Scientist: The target is an HMA domain-containing protein from Chitinophaga: MLGIFRTNITTVQDRNNVINAISAQFAINACSVDLEDCDKVLRIDSPQSLTEQTIIDFVSLMGFNCAILD

The starting nanobody, numbered sequentially along its chain, is: QLQLVESGGGLVQPGGSLRLSCEASGFTFIINVVGWYRQAPGKQRELVAFILNNGFTTYADSVKGRFTISRDNAKNTVYLQMNSLRPEDTAIYYCATVVIRPGPTPSVDVYWGKGTPVTVSS

In silico complex, binder last:
Amino acid sequence: MLGIFRTNITTVQDRNNVINAISAQFAINACSVDLEDCDKVLRIDSPQSLTEQTIIDFVSLMGFNCAILD
Amino acid sequence: QLQLVESGGGLVQPGGSLRLSCEASGFTFIINVVGWYRQAPGKQRELVAFILNNGFTTYADSVKGRFTISRDNAKNTVYLQMNSLRPEDTAIYYCATVVIRPGPTPSVDVYWGKGTPVTVSS
């Protein structure tokens, strides 16, 4: 799965927490949050067959907005 | 099977403190992610605090510095210490656990407690 999401993650601490949480719960090849981007883009490359909705639900439960980037 | 029981809610004056407890049966918090959420009348349910299975915590901006989430793995219990309470903290407080179901298509399941009411009023 290759996923690209718009978020409202704005701090280094929140980025690290989100990346750590995703990496602990799913198999991940790469995961990043671009804090310099206006959309605070979360990028996920996973060998698992994850759905975008699974990532959206998980990140939203952590208290952040998360939506598929158009 | 899976049960979450919240306790510790009640009526408290502004500036007061309460400690909420969430005790689990049928699973353990050490392998699950746990959150406290609240819902005031006429409002959407919102996150208050979230604790990851590795111990990292996240707080809503409105409660940072006033609320502390913690867990006691020996008691299979997660706590929310609420200090400097304000009338706008009045809500029903729910704990929830997040279960990641492994498999070819992993999914997120959320289990909710029944809630404990908190009223902050003079």

Colleague: All structures and binding effects here are computed predictions, not measurements.

Scientist: Round one makes binder mutations T58E, I100L and P106W. T58 grazes target N17 and M62, I100 meets Q25 and F26, and P106 touches L50 while its backbone hydrogen-bonds to T54. Keep, cut, or indifferent?

Colleague: Cut; predicted binding worsens. No reliable pose emerges, and the mutations' effects can't be separated.

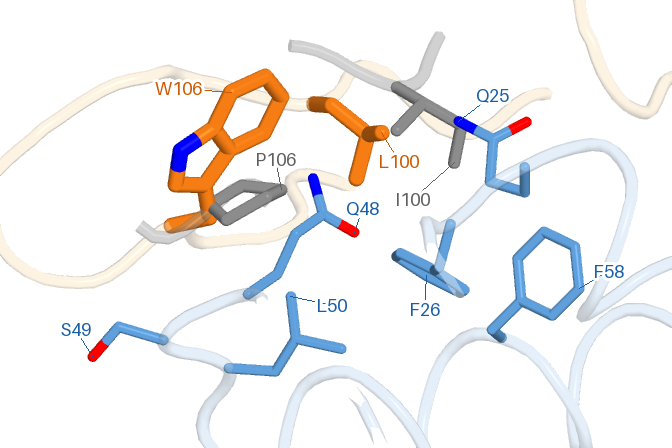
P106W and I100L appear near target Q25, F26 and L50, with old side chains gray, new ones orange and target residues blue. The close-ups each come from a single predicted structure, whose polar contacts are dashed; a bond that most other predictions lack is treated as absent in the text.

Scientist: In CDR2, F50 rests on target M62 and L52 on A21. Does F50G with L52F help or harm?

Colleague: It harms predicted binding, leaving no trustworthy pose. Glycine may uncover M62, though the bulkier F52 could also interfere.

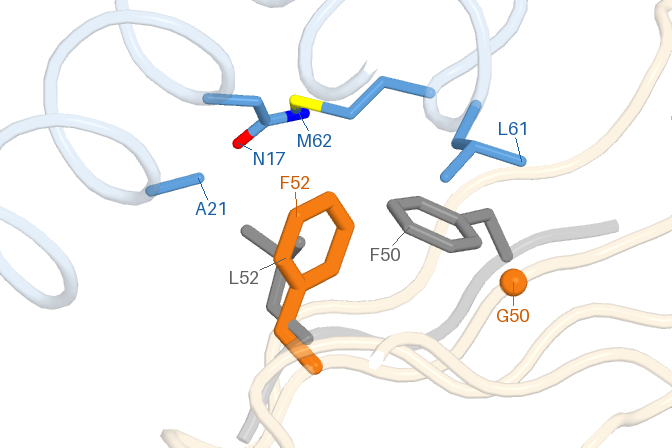
F50G and L52F are shown with target A21 and M62.

Scientist: Binder V110 contacts target L61. How would V110T affect complex formation?

Colleague: It is predicted to be disfavoured, with no dependable pose. Threonine is about valine's size, so its hydroxyl probably suits the greasy leucine poorly.

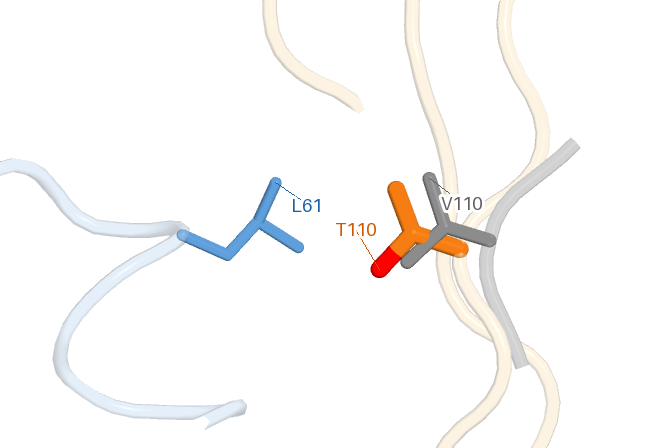
V110T is shown beside target L61.

Scientist: Does F50K, replacing the ring against target M62, make a stronger partner?

Colleague: No, a weaker one is predicted, its placement uncertain. Both this and the glycine variant lose the ring, suggesting that methionine prefers a broad nonpolar neighbour.

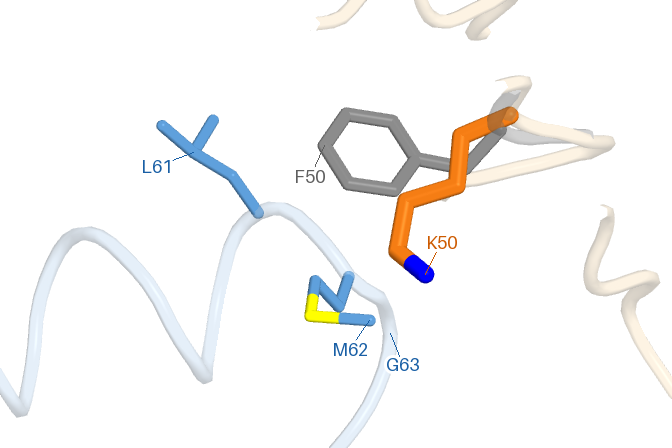
F50K is laid onto the earlier pose near target L61, M62 and G63.

Scientist: In CDR3, V98 contacts target F58 and L61, and P104 grazes S49. Is V98L with P104I deleterious?

Colleague: No, it is predicted to be neutral, so the starting design stays. L98 and V110 reach target D57, but P106 loses target L50 and T54, perhaps cancelling the gain.

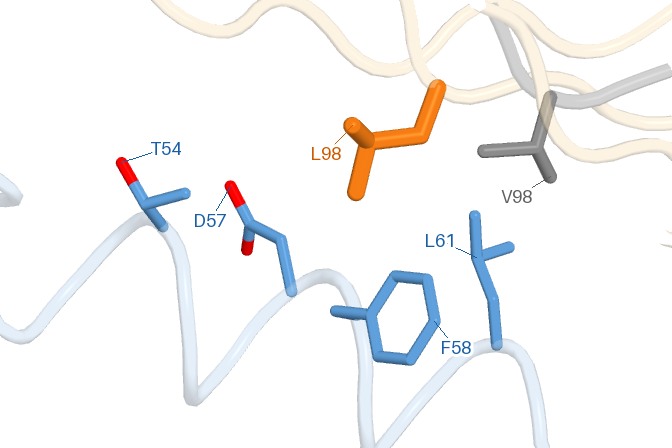
V98L is shown with target D57, F58 and L61.

Scientist: Binder F56 lies against target N20, and V108 against T54. What's your call on F56L with V108P?

Colleague: Cut; modelled binding worsens, without a reliable pose. Proline may distort CDR3, or leucine may replace the ring poorly.

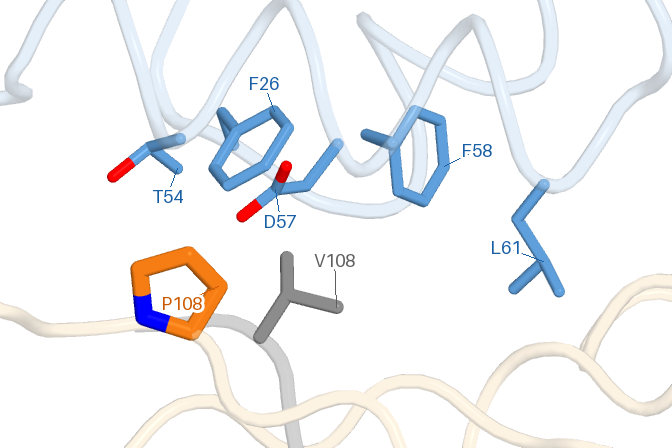
V108P is shown near target F26, T54 and D57.

Scientist: Binder T57 has no lasting contact, while I100 meets target Q25 and F26. Does T57I with I100L help or harm?

Colleague: Neither, by prediction, so both are dropped. L100 keeps only F26. Binder V108 gains F26 and W112 gains L61, possibly offset by lost hydrogen bonds to target Q25 and T54.

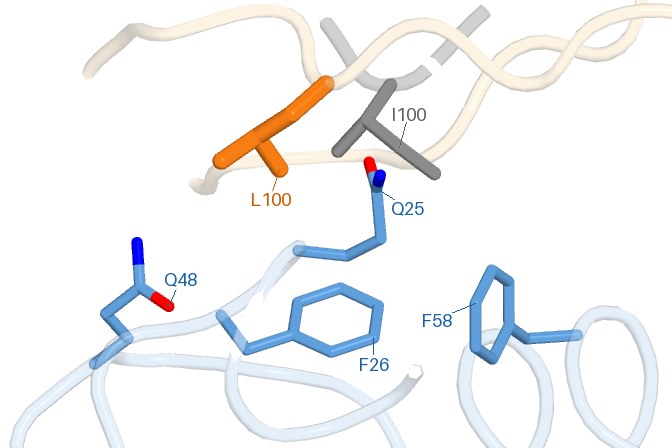
I100L is shown with target Q25 and F26.

Scientist: Predict complex formation for F56N with G103H. Binder F56 touches target N20, and G103 holds nothing steadily.

Colleague: It is predicted to be disfavoured, and the pose is unresolved. Losing the ring at 56 may matter again, but histidine could also strain a loop that had a flexible glycine.

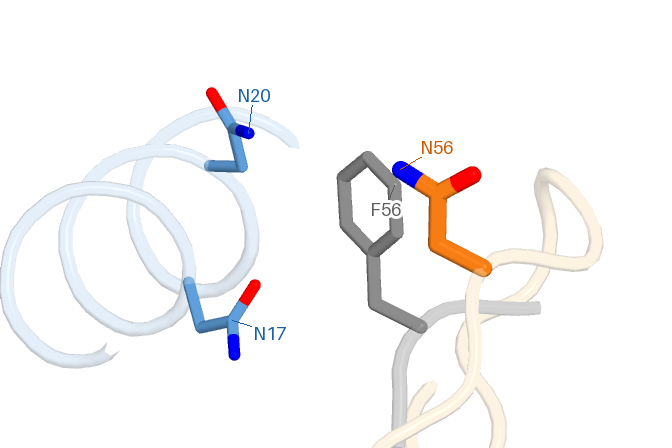
F56N is shown beside target N17 and N20.

Scientist: V33, in CDR1, touches target Q25. Does V33Y, with G103F at that free loop position, give a stronger partner?

Colleague: No, a predicted equivalent, and neither is kept. Y33 reaches target F58, L61 and M62, while F103 stays free. Binder N53 loses its Q25 hydrogen bond and V98 loses L61, so contacts seem merely traded.

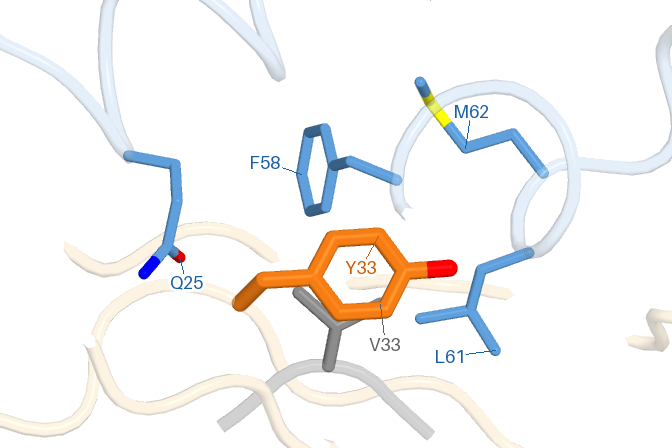
V33Y is shown with target Q25, F58, L61 and M62.

Scientist: Is V98L with P106I deleterious? V98 touches target F58 and L61, and P106 holds target L50 and T54.

Colleague: No, it is predicted to be highly advantageous and becomes the running best. L98 adds target D57. I106 lies against target Q48 and L50, keeps the T54 bond, and pairs backbone to backbone with S49 and T51, while binder T105 bonds to S49. Replacing proline frees a backbone NH, plausibly allowing this strand-like pairing, though neither mutation is tested alone.

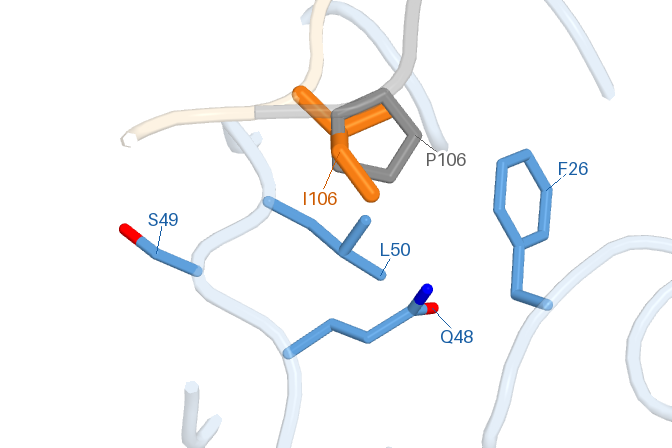
P106I is shown with target Q48, S49 and L50.

Scientist: Binder N54 grazes target A24, I100 touches Q25, and T105 both presses against and hydrogen-bonds to S49. Your call on N54L, I100T and T105S?

Colleague: Cut; predicted binding worsens. L54 still only grazes, T100 loses steady contact, and S105 keeps just the hydrogen bond. Trimming nonpolar surface from CDR3 may be the cost.

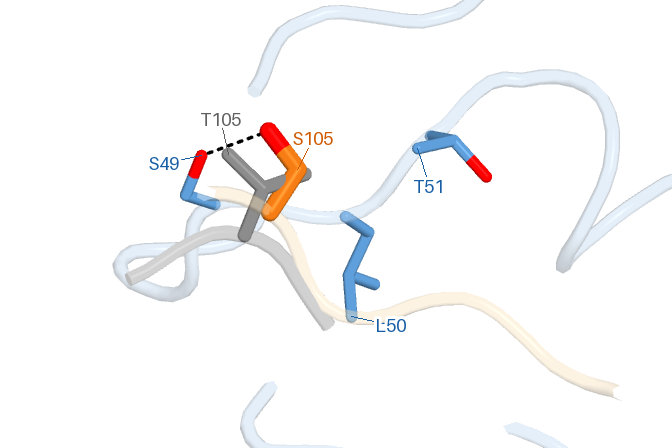
T105S is shown with target S49, L50 and T51.

Scientist: Binder F50 covers target L61 and M62, and L98 meets D57, F58 and L61. Does F50S with L98F help or harm?

Colleague: It harms predicted binding greatly, and no credible pose remains. Serine probably leaves the hydrophobic patch bare, while F98 may crowd the helix.

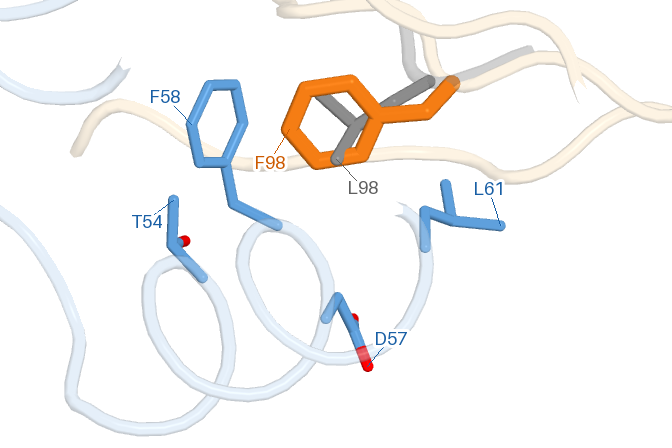
L98F is shown against target D57, F58 and L61.

Scientist: Binder V33 now touches target F58. What does V33P do to complex formation?

Colleague: It is predicted to be favoured, so P33 joins the running best. It retains F58, while binder N32 gains a hydrogen bond to target Q25 and F56 reaches M62. Proline may steady CDR1 in a useful shape.

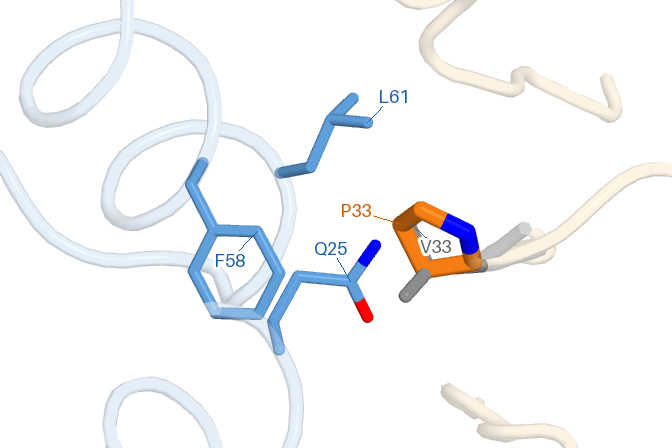
V33P is shown with target Q25, F58 and L61.

Scientist: Binder F56 contacts target N17, A21 and M62, and T58 grazes N17. Does F56R with T58L make a stronger partner?

Colleague: No, a weaker one is expected. L58 settles against N17, but R56 only brushes target N20, and binder N32 loses its Q25 bond. The lost aromatic packing probably outweighs the gain.

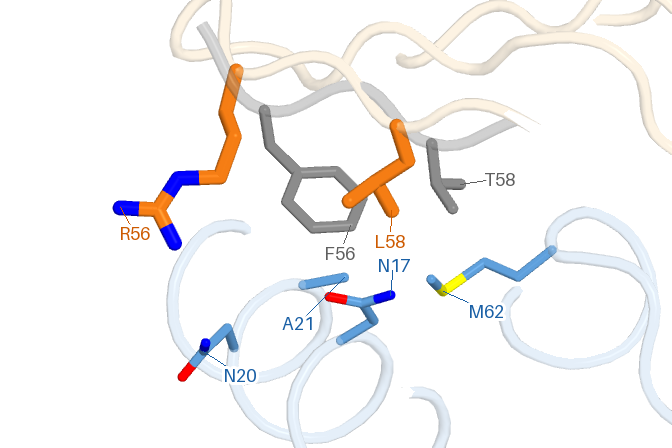
F56R and T58L are shown with target N17, N20, A21 and M62.

Scientist: Is I106Q with S107T deleterious? I106 touches target L50 and bonds through its backbone to S49, T51 and T54; S107 skims T51 and T54.

Colleague: No, the pair is predicted to be advantageous and is carried forward. Q106 hydrogen-bonds to the backbone of target S49 and T51, and to the T51 and T54 side chains. Its amide plausibly suits these polar groups. T107 makes no lasting contact, though it could contribute indirectly.

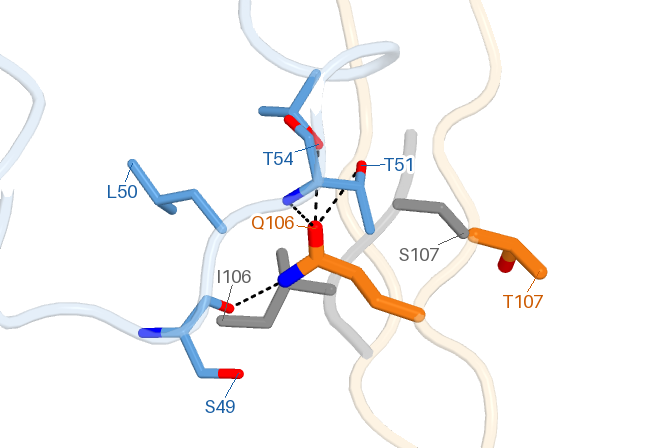
I106Q and S107T are shown near target S49, T51 and T54, with the old binder laid onto the new pose.

Scientist: Give me a call on Q106I alone, replacing the glutamine bonded to target S49, T51 and T54.

Colleague: Cut; predicted binding worsens sharply. Backbone pairing returns, but binder F50 and L52 lose target F58, and F56 loses A21. In this version of the loop, glutamine may help seat the whole nanobody.

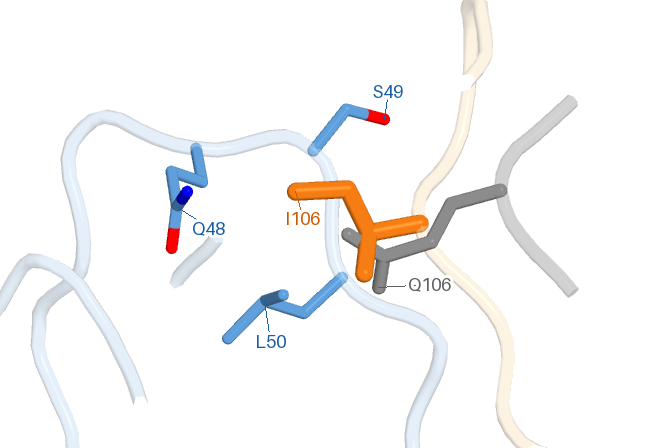
Q106I is shown near target Q48, S49 and L50, with the old binder laid onto the new pose.

Scientist: Does Q106I with V108G and D109E help or harm? Q106 has those same bonds, V108 touches target Q53, T54 and D57, and D109 has no stable partner.

Colleague: It helps predicted binding, and all three enter the running best. I106 touches target Q48 and L50 and pairs with S49 and T51, while G108's backbone bonds to T54. E109 stays free. Since Q106I alone fares poorly, its companions make the difference, perhaps because glycine lets the loop settle closer.

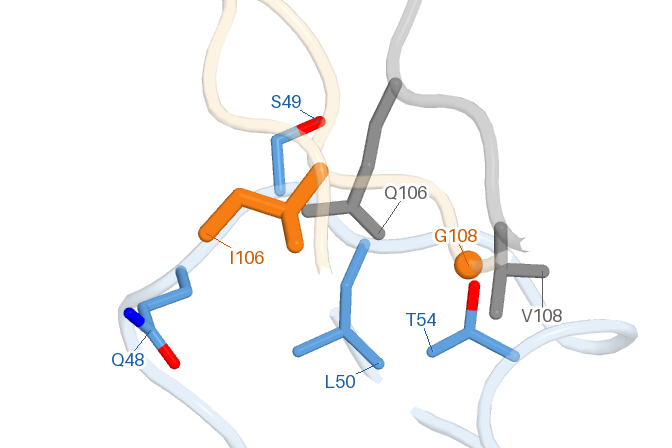
Q106I and V108G are shown near target Q48, L50 and T54, with the old binder laid onto the new pose.

Scientist: Binder P33 touches target F58, and I106 lies along Q48 to T51. Predict complex formation for P33L with I106F.

Colleague: It is predicted to be strongly disfavoured. L33 adds target L61, and F106 keeps the pairing but loses Q48. Binder F50 loses target F58 and L61, so the larger side chains may unseat it.

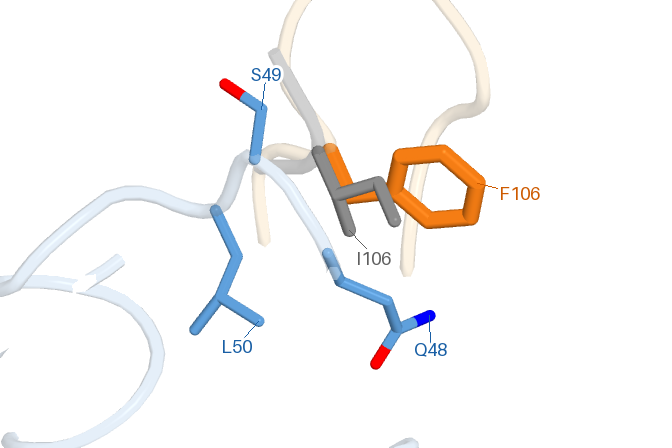
I106F is shown with target Q48, S49 and L50.

Scientist: Binder L52 contacts target A21 and F58, and P104 brushes S49. Does L52R with P104N give a stronger partner?

Colleague: No, a weaker one is predicted. R52 touches target N20 and A21, and N104 still only brushes S49. Hydrogen bonds rearrange, but binder positions 50 and 52 both lose target F58, which probably costs more.

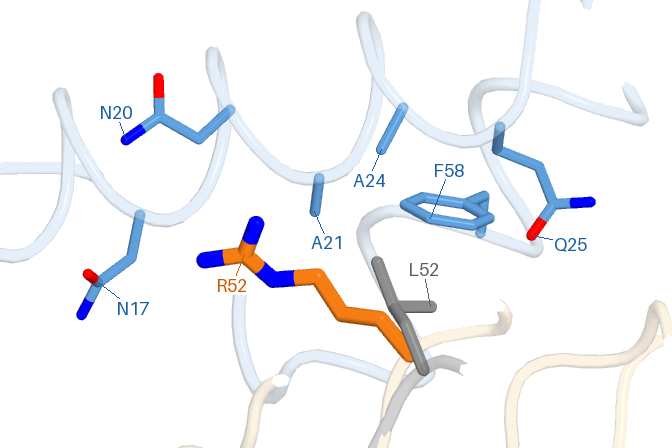
L52R is shown with target N20, A21 and F58.

Scientist: Which design is best overall?

Colleague: The one carrying V33P, V98L, P106I, S107T, V108G and D109E, predicted to bind far better than the start, with a confidently modelled interface: QLQLVESGGGLVQPGGSLRLSCEASGFTFIINPVGWYRQAPGKQRELVAFILNNGFTTYADSVKGRFTISRDNAKNTVYLQMNSLRPEDTAIYYCATLVIRPGPTITGEVYWGKGTPVTVSS

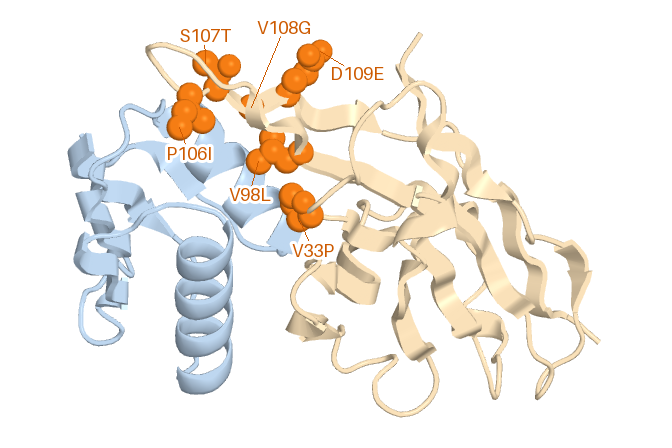
The whole complex shows the target pale blue and the binder pale orange, with side chains that differ from the start as orange spheres.

Scientist: What does this target want from a binder?

Colleague: The predictions favour nonpolar cover over target F58, L61 and M62, from aromatic F50 and F56, leucines at 52 and 98, and a compact P33, supported by framework Y37 and W112. At the rim, binder N32 bonds to target Q25, and I100 covers F26.

They also favour CDR3 hydrogen bonds to target S49, T51 and T54. Binder position 106 depends on its neighbours: with T107, glutamine does better beside V108, while isoleucine works with G108 and E109.

The predictions argue against tiny or polar residues at binder 50 and threonine at 110. Less certainly, since these come with other mutations, they discourage losing the ring at 56, arginine at 52, and aromatics at 98 or 106.